# Editing a minibinder against a Paenibacillus fascin domain-containing protein

The target is a fascin domain-containing protein from Paenibacillus.

Target sequence: MAIKVSLRSVDGLYYMSAEGGGGREIVANRRSVGPWETFWLHFADLWSDIVYFKTFDNQYVLTAENGGGDLIVANRHQVGPWELFRIDNFANNLISLQASSGHYVCFNQGGNDLVIANRNERGPWESIIIELL

Starting binder: MKKIVQESEDGTRVEIIFLDEDKGKFRIVIYRKGRRYELDFETSNPKVRRNAILLGLLVGQARDDEKFEKFLEFLRELYEYAKKKREKQ

In silico complex, binder last:
């Protein structure tokens, strides 16, 4: 099951973007949604909290480098352990994502910067607005 | 009684009503284009509850009828899964 979504900082200002449409780092530097800010959310199954994301053209899968503690990149084509995230919907359309290491995905600096799976606790920078496209 | 409410610019409204937290009962209500859709979930599985809530909120954001119906069917699929699991206990 795949759902087309956007992911943005909790202040609503910055969208997660696959630079170049994929093959590179994930950044949170765009103020509107185009193809590069469009992701396919996939549930491993509807009854689990394990998900993965593909770029808009389905060519790349989002990866937590080293399984976490490092950057989020869109340079893989296959789903392995580093491409799986635990999703939590903790308020309204706010989610958190944890890499396999347990680190939370963080909009570094709150946005307008890289996306990094490096935090041990959920704060504002790890609170992500998810919206259907 | 706890309740989540989402109201979209096109007037679509989603309500998630926590009827009985000890029994894992909650209701998802969607009001869209003069129609009302209701699913009463009962599940002890927190992952099913979490996904049902997320899907309910995302379904309520669908701007066209084809997308709405597609994602409403995903929500119904999760509902039927939870119902079957409860009946087999």
């Amino acid at each position: 099951m795949a759902i087309k979504v956007s992911l943005r900082s909790v202040d609503g200002l910055y969208y997660m973007s696959a630079e170049g449409g994929g093959g590179r780092e994930i950044v949170a530097n765009r103020r509107s949604v185009g193809p590069w800010e469009t992701f396919w959310l996939h549930f491993a199954d509807l009854w689990s909290d394990i998900v993965y994301f593909k770029t808009f053209d389905n060519q790349y899968v989002l990866t937590a480098e080293n399984g976490g503690g490092d950057l989020i990149v869109a340079n893989r084509h296959q789903v392995g352990p580093w491409e799986l995230f635990r999703i939590d919907n903790f308020a309204n359309n706010l989610i958190s994502l944890q890499a396999s290491s347990g680190h939370y995905v963080c909009f570094n600096q709150g946005g307008n910067d890289l996306v990094i799976a490096n935090r041990n606790e959920r704060g504002p920078w790890e609170s992500i607005i998810i919206e259907l496209l | 009684m706890k309740k989540i409410v989402q109201e979209s610019e096109d007037g679509t409204r989603v309500e998630i009503i926590f009827l009985d937290e000890d029994k894992g009962k909650f209701r998802i209500v969607i009001y869209r284009k003069g129609r009302r859709y209701e699913l009463d979930f009962e599940t002890s599985n927190p992952k099913v509850r979490r996904n049902a809530i997320l899907l309910g909120l995302l379904v309520g954001q669908a701007r066209d009828d084809e997308k709405f119906e597609k994602f409403l069917e995903f929500l119904r699929e999760l509902y039927e899964y939870a119902k079957k699991k409860r009946e087999k206990q």

All structures and effects described here come from a structural model and, though likely, have not been verified by experiment.

## 1. What does Gln61Ser do?

Gln61, in the binder's first helix, rests against target Leu132 and hydrogen-bonds to its backbone. Serine here is predicted to impair binding, and the mutant cannot be placed reliably on the target. It is polar too, but probably too short to reach that backbone.

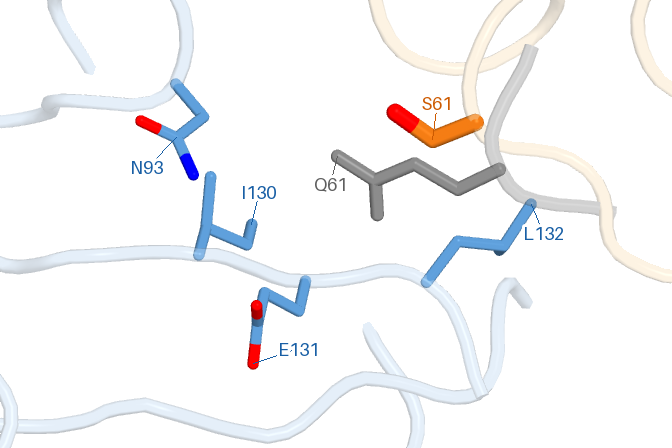
Gln61Ser near target Glu131 and Leu132, with the old side chain in gray, the new one in orange and target residues in blue. In every panel, a dashed line is a polar contact in that particular model; the discussion ignores those that don't recur across predictions.

## 2. What follows from reversing a charge with Lys47Glu?

Lys47, also in the first helix, touches target Ser48 and forms a salt bridge with target Asp49. The predicted effect is negative, with no dependable pose. Glutamate likely replaces attraction to Asp49 with repulsion.

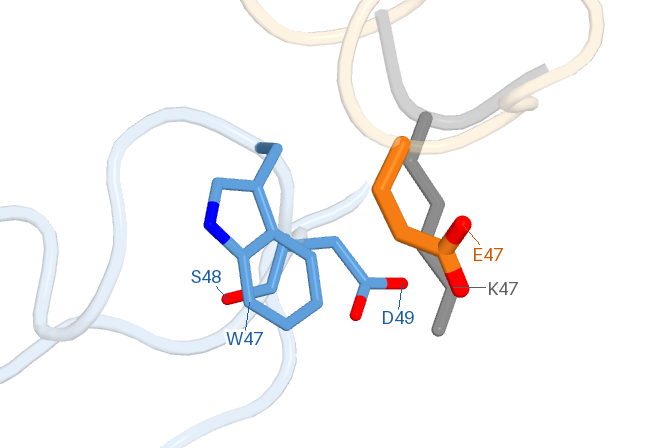
Lys47Glu beside target Ser48 and Asp49.

## 3. How do Leu58Tyr, Ala62Glu and Phe71Trp fare?

Leu58 in the first helix and Phe71 in the second both contact target Ile3 and Leu132, and Leu58 also meets target Glu131. Ala62, in a loop, grazes Leu132.

The trio is expected to reduce affinity sharply, leaving the binding mode uncertain. Larger side chains may crowd this hydrophobic patch, though no single edit can be blamed.

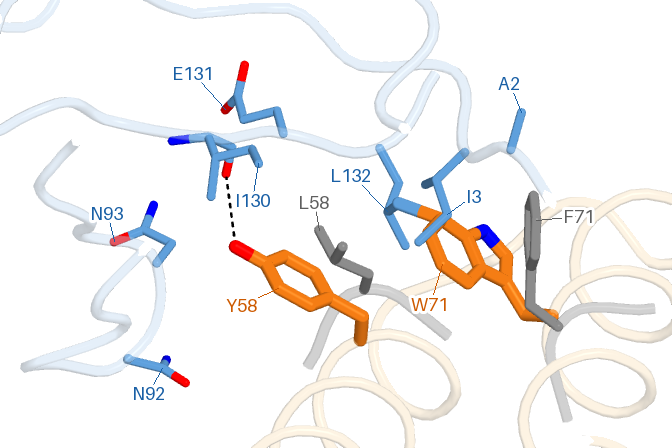
Leu58Tyr and Phe71Trp around target Ile3, Glu131 and Leu132.

## 4. What happens with Lys47Leu and Arg50Tyr?

Both original residues form salt bridges with target Asp49. Arg50, in the first helix, makes another with target Asp88 and touches target Asn89.

This mutant is predicted to bind far worse, and no convincing complex emerges. Neither replacement is charged, so the target's aspartates probably lose their partners.

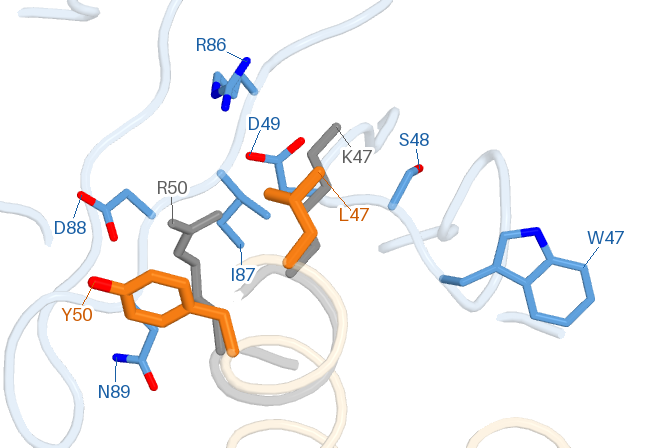
Lys47Leu and Arg50Tyr with target Asp49, Asp88 and Asn89.

## 5. What comes of Asn51Ser with Phe71Arg?

Asn51, in the first helix, lies against target Phe43 and hydrogen-bonds to the backbone of target Leu46 and Ser48. Phe71 sits by target Ile3 and Leu132.

The pair is predicted to destabilize the complex severely, and its geometry is unresolved. Serine may miss the backbone bonds, arginine puts a charge in greasy surroundings, and either could be responsible.

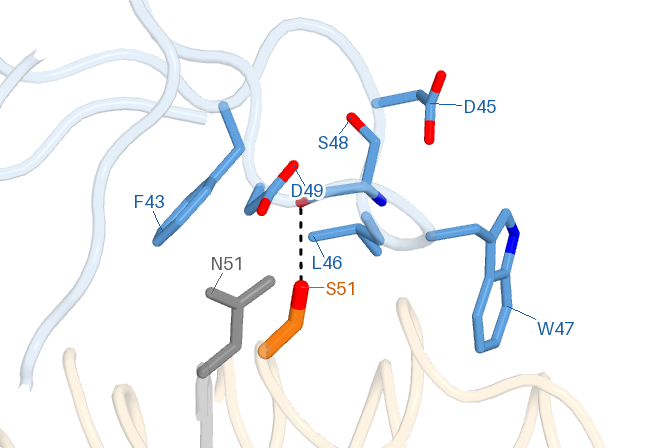
Asn51Ser near target Phe43, Leu46 and Ser48.

## 6. How does Gln61Asn compare?

This edit keeps the amide of Gln61, which bonds to the backbone of target Leu132, but shortens the side chain by one carbon. It is expected to reduce affinity, again without a trustworthy pose. Alongside the serine result, this suggests that reach matters as well as polarity.

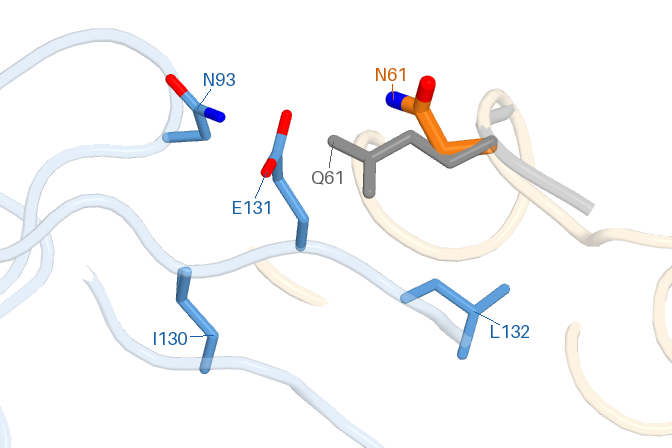
Gln61Asn, overlaid on the baseline's pose, near target Glu131 and Leu132.

## 7. What do Leu58Tyr, Leu78Ile and Tyr81Leu do together?

Leu58 contacts target Ile3, Glu131 and Leu132. In the second helix, Leu78 and Tyr81 lie against target Trp47, with Leu78 also touching target Leu46.

The predicted effect is strongly negative, and the mutant finds no clear placement. Reshaping two hydrophobic patches at once may spoil the fit. Leu58Tyr has now appeared in two poorly performing mutants, but never alone.

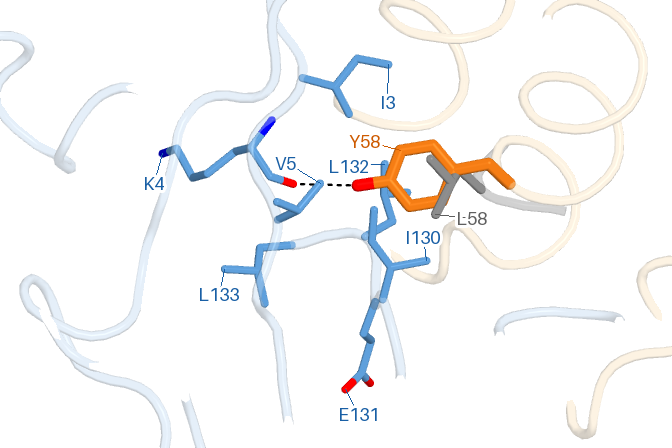
Leu58Tyr among target Ile3, Glu131 and Leu132.

## 8. What is the effect of Ala62Leu and Tyr81Arg?

Ala62 only brushes target Leu132, while Tyr81 sets its ring against target Trp47. The mutant is predicted to bind worse, with its orientation in doubt. Arginine can stack on tryptophan, but may be a poor substitute for the ring here. Extra bulk at position 62 could also contribute.

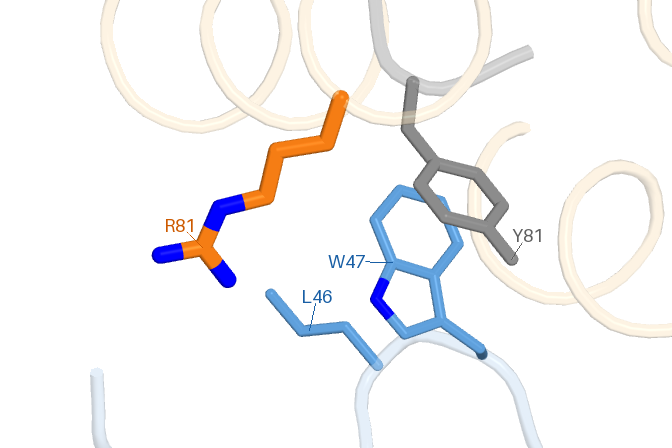
Tyr81Arg beside target Leu46 and Trp47.

## 9. Where do Lys2Arg and Phe74Leu lead?

Lys2, near the binder's N-terminus, has no lasting contact with the target. Phe74, in the second helix, touches target Met1.

These edits are predicted to improve binding, and both enter the baseline. Leu74 keeps Met1 and adds target Leu46, while Arg2 makes no consistent contact. A branched aliphatic side chain may fit better between those target residues, although the edits are not tested separately.

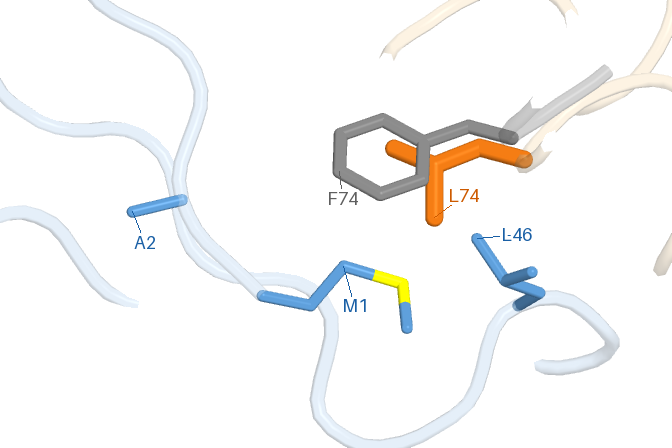
Phe74Leu with target Met1 and Leu46.

## 10. What about Arg50Tyr, Leu55Glu and Lys67Arg?

In this baseline, Arg50 pairs with target Asp88, and Leu55 in the first helix lightly touches target Ile3, Phe43 and Leu46. Lys67, in the second helix, contacts target Leu132 and hydrogen-bonds to the backbone of target Leu133.

The combination is predicted to impair binding greatly, and yields no reliable structure of the complex. Losing the salt bridge and placing an acid among hydrophobic residues are both plausible causes.

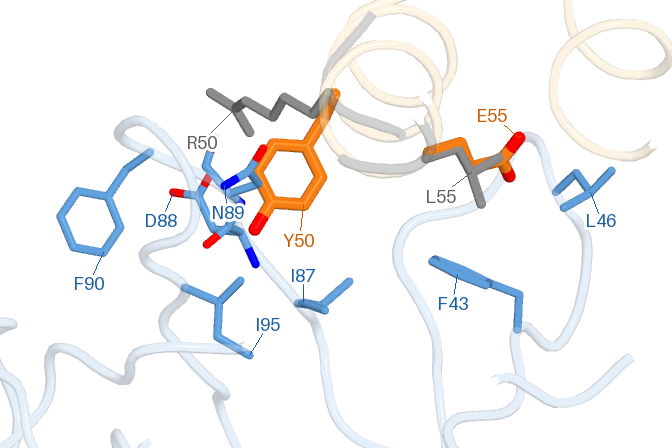
Arg50Tyr and Leu55Glu, overlaid on the baseline's pose, near target Phe43, Leu46 and Asp88.

## 11. How does the binder respond to Ile4Phe, Glu77Gln and Leu78Lys?

Ile4, on the binder's first strand, skims target Asn92. Glu77 and Leu78 in the second helix both meet target Leu46, and Leu78 also meets target Trp47.

A large drop in affinity is expected, and the model settles on no pose. A charged lysine against Leu46 and Trp47 is the natural suspect, but its effect is not isolated.

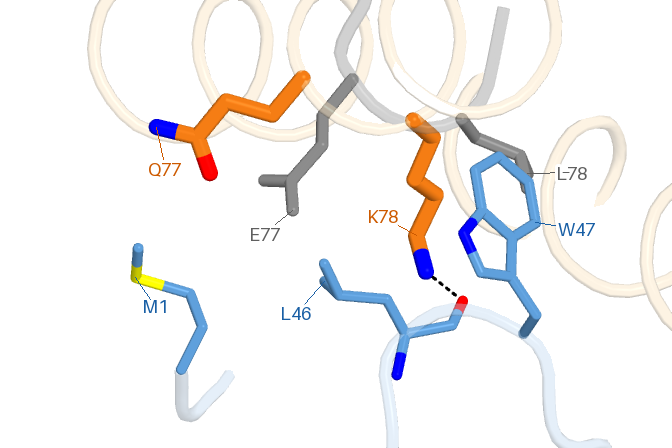
Leu78Lys and Glu77Gln by target Leu46 and Trp47.

## 12. What results from Lys47Gln, Leu57Ile and Gln61Ile?

All three sit in the first helix: Lys47 pairs with target Asp49, Leu57 touches target Asn92, and Gln61 bonds to the backbone of target Leu132.

This mutant is predicted to bind much worse, with no credible docked arrangement. Gln47 cannot form a salt bridge and the Ile61 side chain cannot hydrogen-bond, so it probably lacks two anchors.

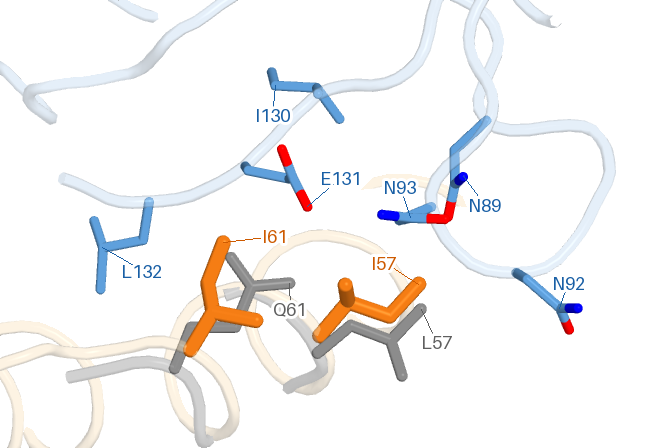
Gln61Ile and Leu57Ile, overlaid on the baseline's pose, near target Asn92 and Leu132.

## 13. What does Gln6Arg do?

Gln6, on the first strand, has no persistent contact with the target. The edit is predicted to destabilize the complex markedly, and the binder's placement becomes uncertain. The contacts offer no explanation.

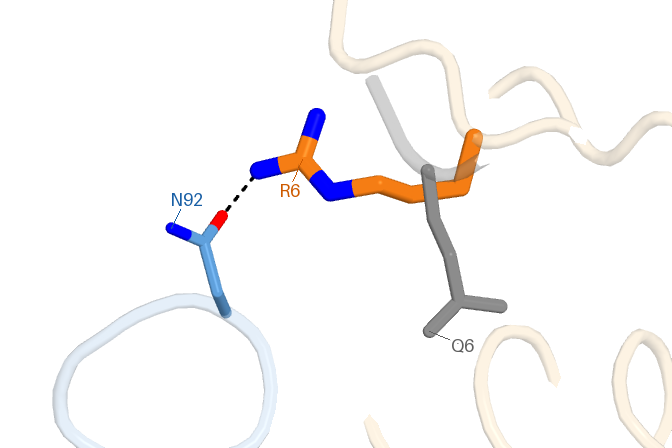
Gln6Arg near target Asn92.

## 14. What does Arg50Lys change?

Arg50 lies against target Asp88 and forms a salt bridge with it. Lysine here is expected to enhance affinity substantially, and it joins the baseline.

Lys50 keeps the salt bridge without the accompanying packing. Its smaller charged tip may suit this spot better, though the contacts do not account for the size of the gain. Both mutants with uncharged Tyr50 are predicted to bind far worse, consistent with a need for positive charge.

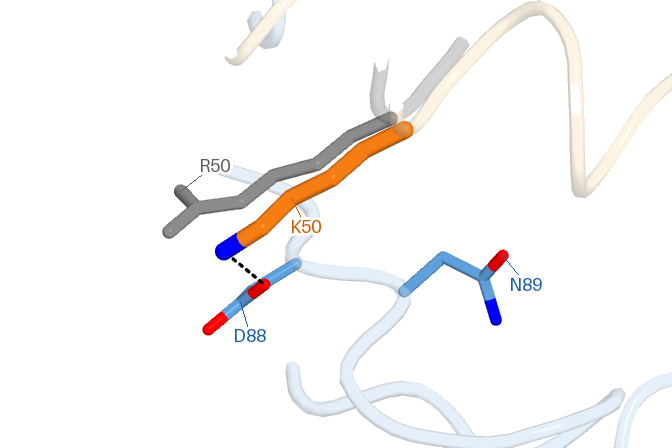
Arg50Lys with target Asp88 and Asn89.

## 15. How do Leu54Pro and Leu57Gln play out?

Leu54, in the first helix, contacts target Asn89 and shares a backbone hydrogen bond with it. Leu57 rests on target Asn92.

The predicted effect is heavily negative, and no well-defined pose remains. Proline lacks a backbone NH and may distort this contact-rich helix, while glutamine may fit less well than leucine.

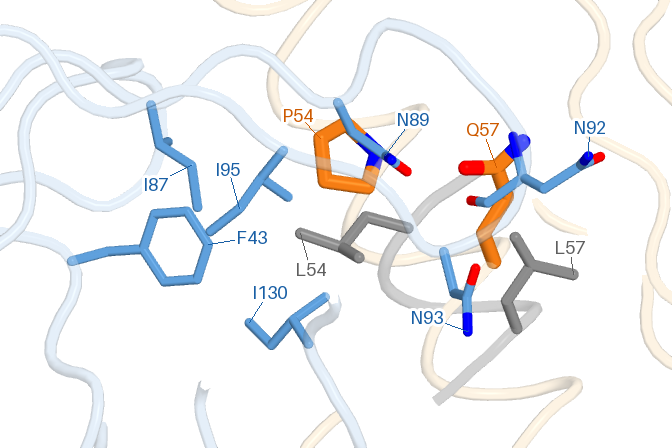
Leu54Pro and Leu57Gln near target Asn89 and Asn92.

## 16. What happens with Ser44Asp and Lys70Arg?

Neither Ser44, in a loop, nor Lys70, in the second helix, holds a contact with the target. Predicted binding is essentially unchanged, so the baseline stays. The new residues make no lasting contacts either, which probably explains the indifference.

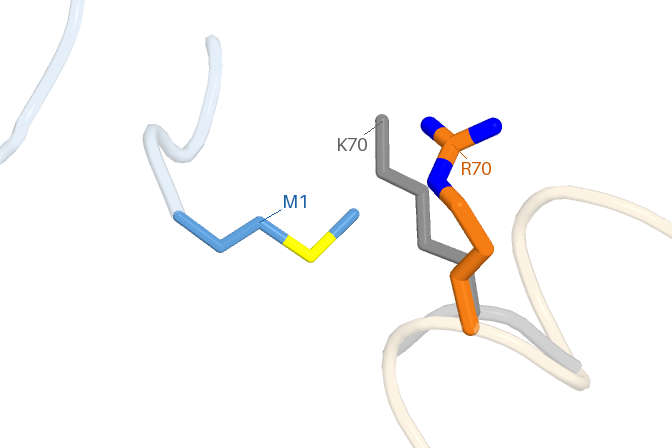
Lys70Arg near target Met1.

## 17. How do Gln6Arg, Lys67Ser and Phe71Val combine?

Gln6 has no regular target partner, Lys67 hydrogen-bonds to the backbone of target Leu133, and Phe71 contacts target Ile3 and Leu132. The mutant is predicted to bind better, and all three edits are kept.

Arg6 hydrogen-bonds to target Asn92, Ser67 trades the Leu133 bond for contact with Leu132, and Val71 keeps both of phenylalanine's partners. Elsewhere, binder Lys47 gains contact with target Ser48, binder Leu54 loses its hydrogen bond to target Asn89, and binder Leu74 loses a contact with target Ile3.

Smaller residues at 67 and 71 may let the second helix sit more comfortably, in keeping with the poor predictions for mutants carrying Arg67, Trp71 or Arg71. No edit can take the credit alone. Gln6Arg by itself is strongly unfavorable in the model on an earlier baseline, so its value seems to depend on context.

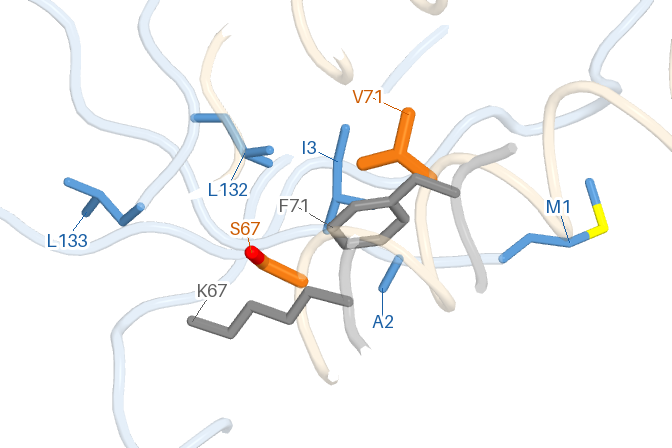
Phe71Val and Lys67Ser around target Ile3, Leu132 and Leu133.

## What this target wants from a binder

The best design carries Lys2Arg, Gln6Arg, Arg50Lys, Lys67Ser, Phe71Val and Phe74Leu. It is predicted to bind far better than the starting binder, and its interface is modelled with confidence.

Final binder: MRKIVRESEDGTRVEIIFLDEDKGKFRIVIYRKGRRYELDFETSNPKVRKNAILLGLLVGQARDDESFEKVLELLRELYEYAKKKREKQ

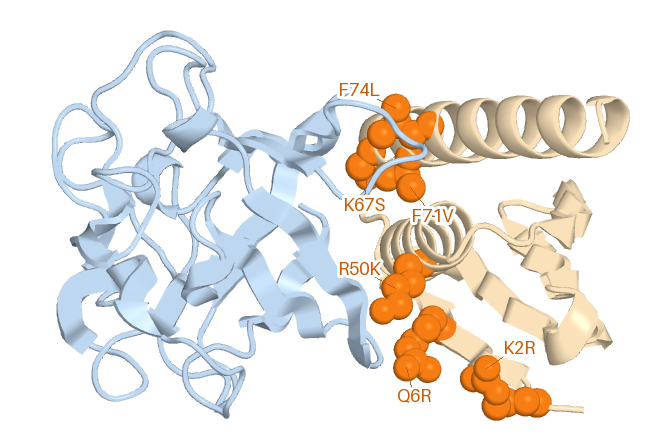
The final complex, with the target in pale blue, the binder in pale orange and side chains that differ from the start as orange spheres.

The predictions favor positive charges facing the target's aspartates: Lys47 for Asp49, despite the nearby target Arg86, and lysine over arginine at position 50 for Asp88. They also favor amides that reach the target's backbone, with Asn51 bonding to Leu46 and Ser48, and Gln61 to Leu132.

Around these anchors, the model prefers mostly hydrophobic side chains of moderate size. Binder Leu58 and Val71, joined by the small Ser67, cover target Leu132, while binder Leu74 spans target Met1 and Leu46. Binder Val48, Leu78 and Tyr81 surround target Trp47, and binder Leu54 and Leu57 lie against target Asn89 and Asn92.

The clearest things to avoid, by these predictions, are an acid at position 47, a shorter side chain at 61 and Arg6 added on its own. Evidence from combined edits also argues, less directly, against removing the charge at 47 or 50, adding bulk at 58 or 71, putting charges at 55, 71 or 78, and placing proline in the first helix.